Edits to a minibinder against dTDP-4-dehydrorhamnose reductase

The target was dTDP-4-dehydrorhamnose reductase from Actinomycetes.

Target sequence: MTLLVVGASGFLGAEVCRQAVAAGRRVVGTYHSNPNAAPGVEARRLDVTDRAAVRALLTGVRPDAVVATPYRYDDWRVTADGAAHVAYAAAQVGARLVHLSSDALHAGRPTPYRDDDVPTPIHAYGAAKAAAETAVRAIDPAAALVRTSLILGEGSKQIQLCRDALAGRAVLFTDELRCPVDVSDLAAAVLELVSGDHAGLLNVAGPEAVSRAELGLLVARRFGLDTAALKTTTTTAAGPPRPTDVRLDSSRAAGLLRTRLRGVTELLG

Starting binder: MSLSREELVKNFTDNQKEGAELLFELFDLVEDDELSSGEEMEKSFDEYFDKIEKILKGDELDELINKIYYTEFMVEQV

Co-folded model of the target and the binder:
Amino acid sequence: MTLLVVGASGFLGAEVCRQAVAAGRRVVGTYHSNPNAAPGVEARRLDVTDRAAVRALLTGVRPDAVVATPYRYDDWRVTADGAAHVAYAAAQVGARLVHLSSDALHAGRPTPYRDDDVPTPIHAYGAAKAAAETAVRAIDPAAALVRTSLILGEGSKQIQLCRDALAGRAVLFTDELRCPVDVSDLAAAVLELVSGDHAGLLNVAGPEAVSRAELGLLVARRFGLDTAALKTTTTTAAGPPRPTDVRLDSSRAAGLLRTRLRGVTELLG
Amino acid sequence: MSLSREELVKNFTDNQKEGAELLFELFDLVEDDELSSGEEMEKSFDEYFDKIEKILKGDELDELINKIYYTEFMVEQV
Repeated sequence: MTLLVVGASGFLGAEVCRQAVAAGRRVVGTYHSNPNAAPGVEARRLDVTDRAAVRALLTGVRPDAVVATPYRYDDWRVTADGAAHVAYAAAQVGARLVHLSSDALHAGRPTPYRDDDVPTPIHAYGAAKAAAETAVRAIDPAAALVRTSLILGEGSKQIQLCRDALAGRAVLFTDELRCPVDVSDLAAAVLELVSGDHAGLLNVAGPEAVSRAELGLLVARRFGLDTAALKTTTTTAAGPPRPTDVRLDSSRAAGLLRTRLRGVTELLG
Repeated sequence: MSLSREELVKNFTDNQKEGAELLFELFDLVEDDELSSGEEMEKSFDEYFDKIEKILKGDELDELINKIYYTEFMVEQV
């Protein structure tokens, strides 16, 4: 009944920990720099790029399950190499692994992506996520690999980006479609997968697609913010290539899980 | 296609380099999970942008935003 959460101080990791503690699990949560642990979480420092440290932690804790959440987004070694180290160590102790991946590994296209669609990254972060998936799947074919979208909630980067745009400090794109998901819904889905036996890829994202500009307007309405300063443009007009239309089809998750993944209209309406 | 912070700012004016250092500091707080609530994040962003706007305006500020903010902060969730 011991859950290890890698990246426990991060936005998703903290919510996973909170829900797991509330469900009566023993939770060990890792951090890299900031030891800010949620109540009831046993905090442990871990640098996932240090393979020996990862092995030592997993061997010492001997968790029943591991949730590998995103953190340190700016470091390829964390995202790709670290994921492989965690997967290998989890497999060595026989722990159930749920690995968090991302829609960022898709190039974008005019139709939704299915669970088993092959990655087509066009930037370094997406490439690192694709590499991580390959390593994790090779190491542990039984692991669940969750591809998600923009994660929303109090304190999320995505809400702050919208606030900055409404303040006139940033521009929102009209052609970047995503399927935002609430952090509490995503955490609940992840914990369901911990207790289940799903193997392989699974899209776990919100059921509604919106552009980043549309998300900004929903945030403005939700928080009563003025839209007069909001500027929008297209990604294709703005500069280097970025994925535009990246919609995830999460219908398999909706059929598999009891957790309801709410759409942005409900979350921000 | 990530550029290093050093490469991103190499052709900036002195004022733009100062503004970029403030943005990098702010983003490090986010990446190190130092800002744990929506209120903390909102307050910190407002404070840092107030500082930046004291030293940059107009085209220089727009260039800073376009090159640094979108490259480092508007990254997809992961």

All structures and outcomes here were computed from models of the interface, not measured.

Round 1 applied E31D/F45D to the starting binder, the first parent. E31 had a salt bridge to target K157 and a hydrogen bond to the Y73 backbone, while F45 lay against target Q160. Predicted binding was much weaker. No reliable pose emerged; lost reach at 31 or lost hydrophobic surface at 45 could be responsible.

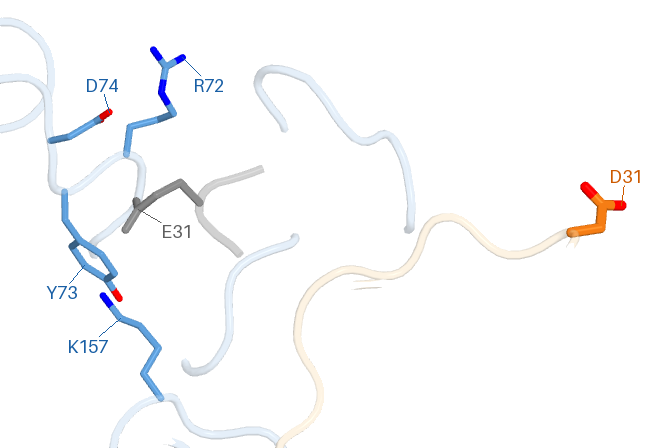
E31D overlaid on the parent's pose near target Y73 and K157, with the old side chain gray, the new orange and target residues blue. Only one of the repeated predictions is pictured each time, with dashes for its possible hydrogen bonds; the text counts only contacts that most of the models share.

Round 2 tried S37T/F45L/M74V. S37 grazed target G155, F45 met target Q160, and M74 nestled against target L161, F173 and R212. Predicted affinity decreased sharply. The binder could not be placed with confidence, perhaps because smaller side chains covered less of the target.

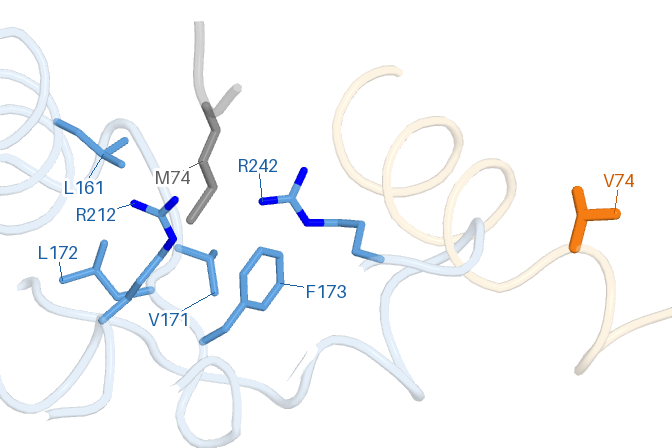
M74V overlaid on the parent's pose near target L161, F173 and R212.

Round 3, F45W/F49R, replaced the helix 3 rings resting on target Q160 and R169. This variant was expected to be a much weaker binder. Its pose was uncertain, though crowding by tryptophan and repulsion between arginines were both plausible causes.

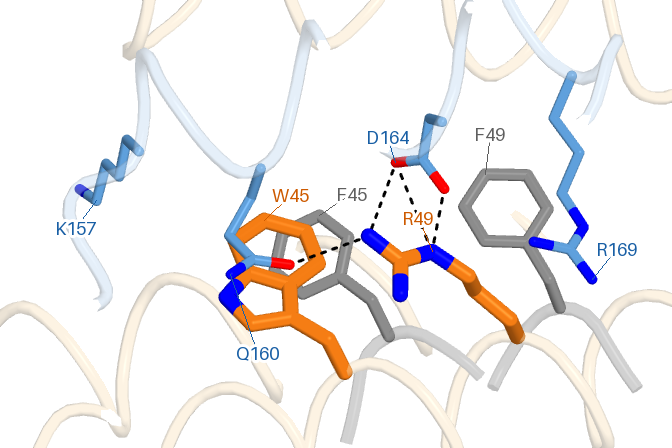
F45W/F49R beside target Q160, D164 and R169.

Round 4 introduced E42W/F45R, where E42 had paired with target R163 and F45 had covered target Q160. Predicted binding was far weaker. W42 reached target Q160 and R45 paired with target D164, but the binder shifted, and its V30 and E31 lost target K157. The new salt bridge apparently could not compensate.

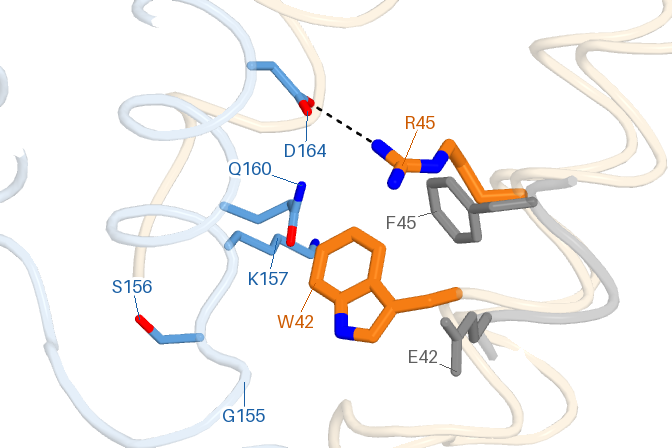
E42W/F45R near target Q160 and D164, with the parent overlaid on the new pose.

Round 5, E42D/M74L, altered the partner of target R163 and the methionine against target L161, F173 and R212. The pair was predicted to be harmful. D42 lost the salt bridge and L74 kept only target L161, suggesting that the shorter side chains lacked reach.

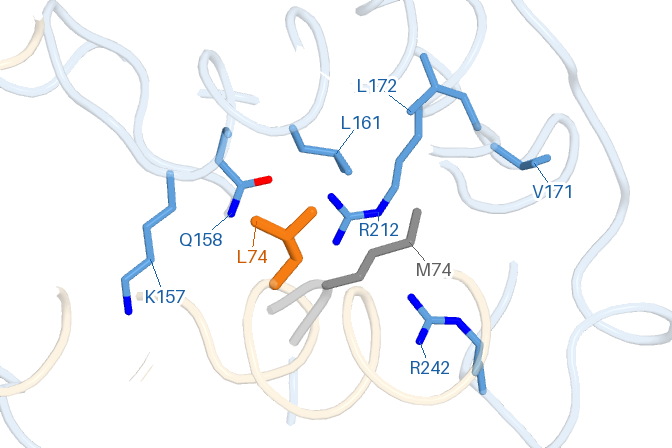
M74L beside target L161 and R212.

Round 6 made E42Q/Y69W. E42 paired with target R163, while Y69 lay on target L161, D164 and A170 and hydrogen-bonded to D164. Predicted affinity decreased greatly. W69 preserved the packing, but the hydrogen bond and salt bridge were both gone, so polar pairing probably mattered here.

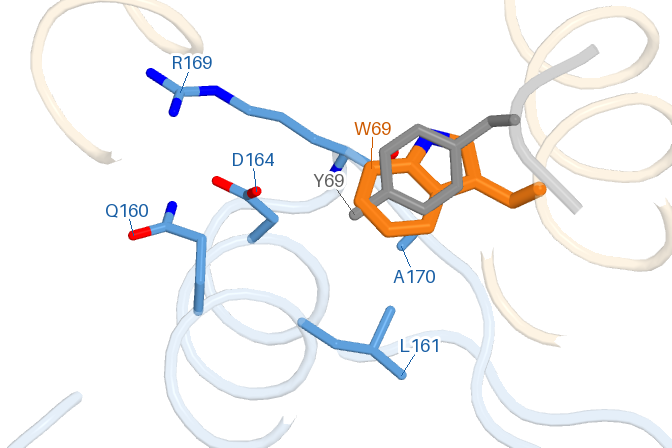
Y69W beside target L161, D164 and A170.

Round 7 tested D46E/E76F. D46 paired with target R169, and E76 with target R178 and R212, despite nearby acids. The result was expected to be a weaker binder. E46 found no stable partner and F76 leaned on target Y125, which seemingly did not repay the lost salt bridges.

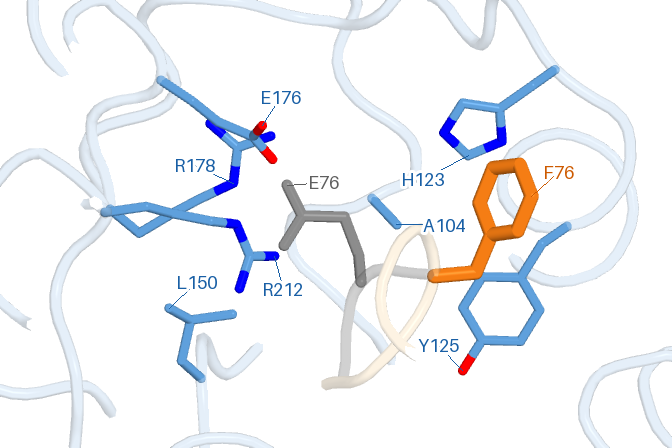
E76F among target Y125, R178 and R212.

Round 8 made the single edit D33G, at a loop residue hydrogen-bonded to target S9 and, through its backbone, N34. Predicted affinity increased, and this became the parent. G33 kept the backbone bond, while binder D28 gained a salt bridge to target R72 and binder G38 a backbone bond to target E154. Glycine's flexibility may have let the flanking helices settle.

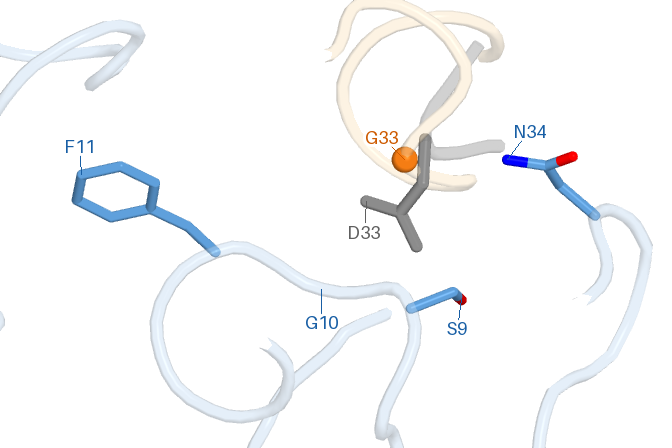
D33G beside target S9 and N34.

Round 9 combined Y70I/T71P/E76P. Y70 touched target A170 and V171, T71 had no stable partner, and E76 now sat by target Y73, K157 and the like-charged D74. Predicted binding was stronger, and all three edits were kept. I70 met target A170 and F173, P71 made only glancing contact, and P76 tucked against target S102, S149 and I151. The prolines may have stiffened the tail in a useful shape, although binder M74 lost its packing.

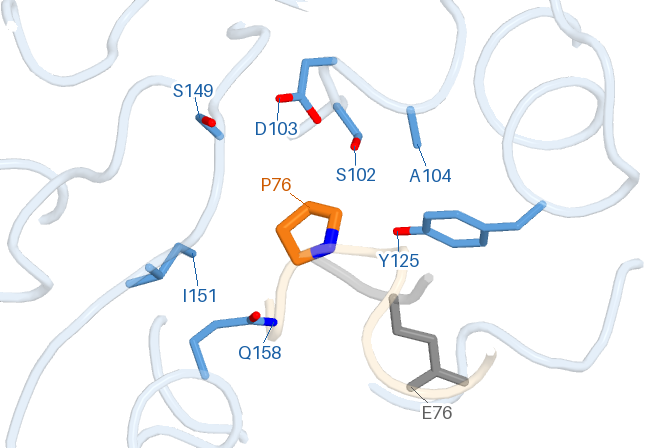
E76P near target S102, S149 and I151, with the parent overlaid on the new pose.

Round 10, E34F/P76I, changed a loop residue lying on target N34 and the proline against target S102, S149 and I151. The pair was predicted to be very harmful. With no dependable pose to inspect, lost tail rigidity was only a guess.

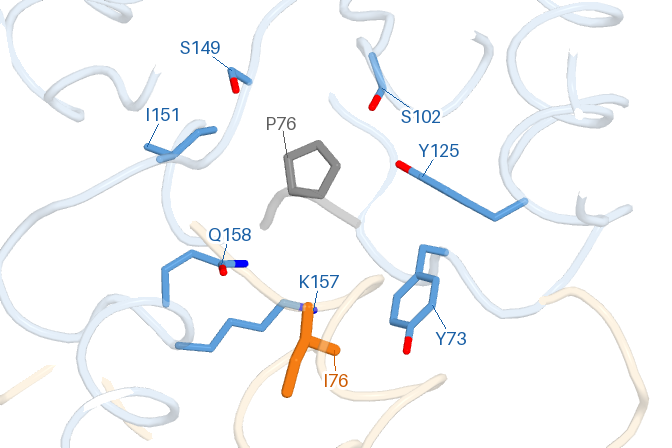
P76I overlaid on the parent's pose near target S102, S149 and I151.

Round 11 tried M41H/P76H, replacing the same proline and a methionine against target G155, K157 and Q160. Predicted affinity decreased steeply. H41 hydrogen-bonded to target G155 and Q160, and H76 to target D74, but the pose moved and binder R5 lost its salt bridge to D74. The rearrangement probably cost more than the new bonds returned.

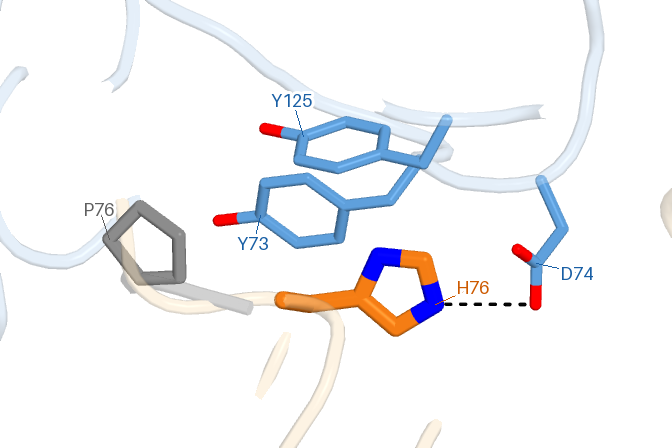
P76H near target Y73, D74 and Y125, with the parent overlaid on the new pose.

Round 12 made M41H/V75W. Besides the methionine on target G155, K157 and Q160, it changed a valine touching target Y73 and Y125. Predicted binding was much weaker. No convincing pose was found; tryptophan may have been too bulky, though M41H was also suspect after round 11.

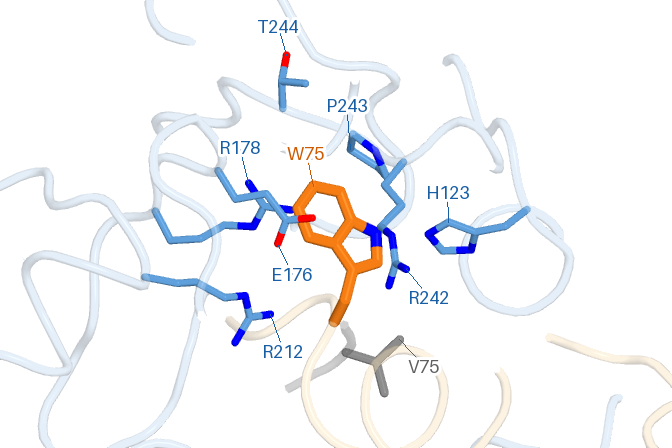
V75W overlaid on the parent's pose near target H123, R178 and R212.

Round 13, M41F/F49W, enlarged that methionine and the ring resting on target R169. This design was expected to be a weaker binder. F41 added target S156 and W49 hydrogen-bonded to target D164, while binder R5 lost its salt bridge to target D74. These mixed changes did not clearly explain the result.

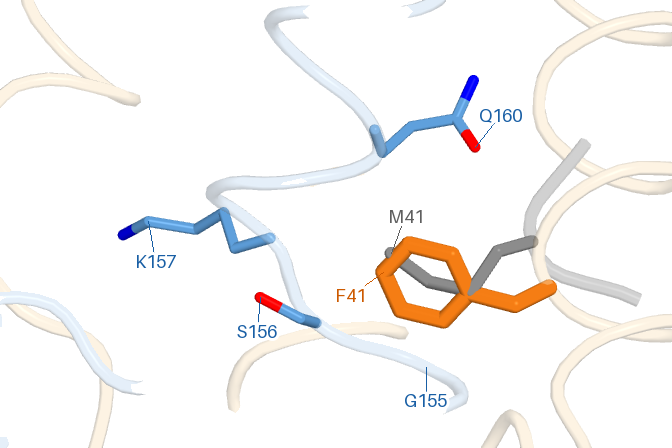
M41F beside target G155, S156, K157 and Q160.

Round 14 introduced E72L/Q77E. E72 bonded to target Y73 and K157, while Q77 touched target F11 and K157. The pair was predicted to be helpful and was carried forward. L72 only brushed the old partners, but E77 added target I151 and binder F27 reached target Y73. The added packing may have outweighed the lost polar bonds.

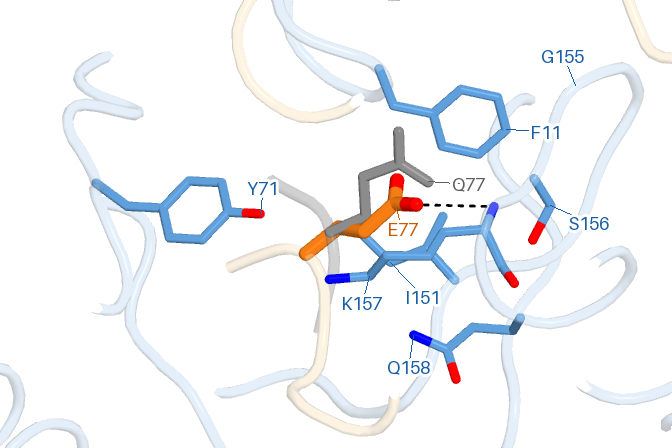
Q77E among target F11, I151 and K157.

Round 15 tested E42D/F49L, at the partners of target R163 and R169. Predicted affinity was essentially unchanged, and the parent stayed. D42 hydrogen-bonded to target Q160 instead, and L49 still lay on target R169. New salt bridges from binder D50 and E53 to that arginine perhaps offset the one lost.

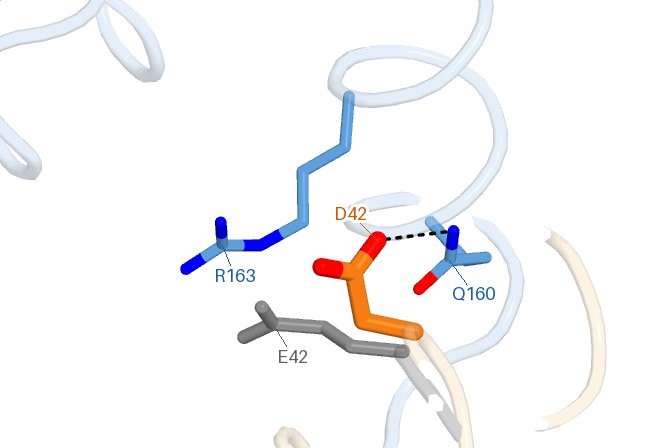
E42D beside target Q160 and R163.

Round 16 made F49W/V75T. F49 rested on target R169, and V75 on target Y73 and Y125. Predicted binding was stronger, and both edits were kept. W49 added packing and a hydrogen bond to target D164, while T75 left target Y125 but gained a side-chain bond to target K157. Both plausibly supplied polar partners while retaining some packing, though neither was tested alone. W49's presence here also pointed toward M41F as the liability in round 13.

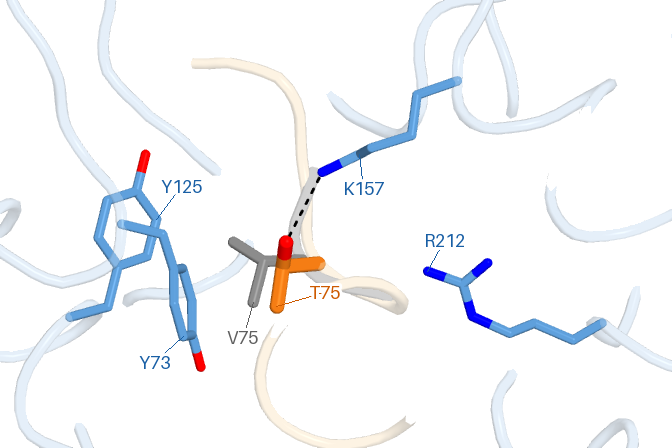
V75T beside target Y73, Y125 and K157.

The best design carried D33G/F49W/Y70I/T71P/E72L/V75T/E76P/Q77E. Its modelled interface was confident, and it was expected to be a much stronger binder than the start.

Final binder: MSLSREELVKNFTDNQKEGAELLFELFDLVEDGELSSGEEMEKSFDEYWDKIEKILKGDELDELINKIYIPLFMTPEV

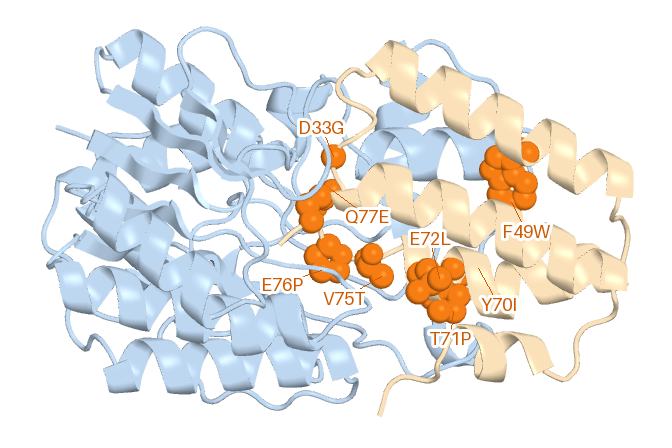
The final complex, with the target pale blue, the binder pale orange and changed side chains as orange spheres.

The predictions favored acidic binder residues facing the target's arginines: D28, E31 and D32 at R72, E42 at R163, and D46 and E53 at R169. Against target Q160 they favored hydrophobic M41 and F45; every variant replacing either had weaker predicted binding, though each carried other edits too. Around target D164 they favored aromatics that donate hydrogen bonds, namely binder W49 and Y69.

They also favored glycine at binder position 33, the only edit tested alone, and a tail with P71, compact T75 and P76, and E77. Backbone bonds from binder residues 73 to 78 held this tail against target residues including S102, Y125, K157 and Q158. Subject to the same doubt about combined edits, the changes to avoid were rings at binder position 41, bulk at 75, replacement of P76, shorter side chains at 74, and giving up salt bridges without compensating contacts.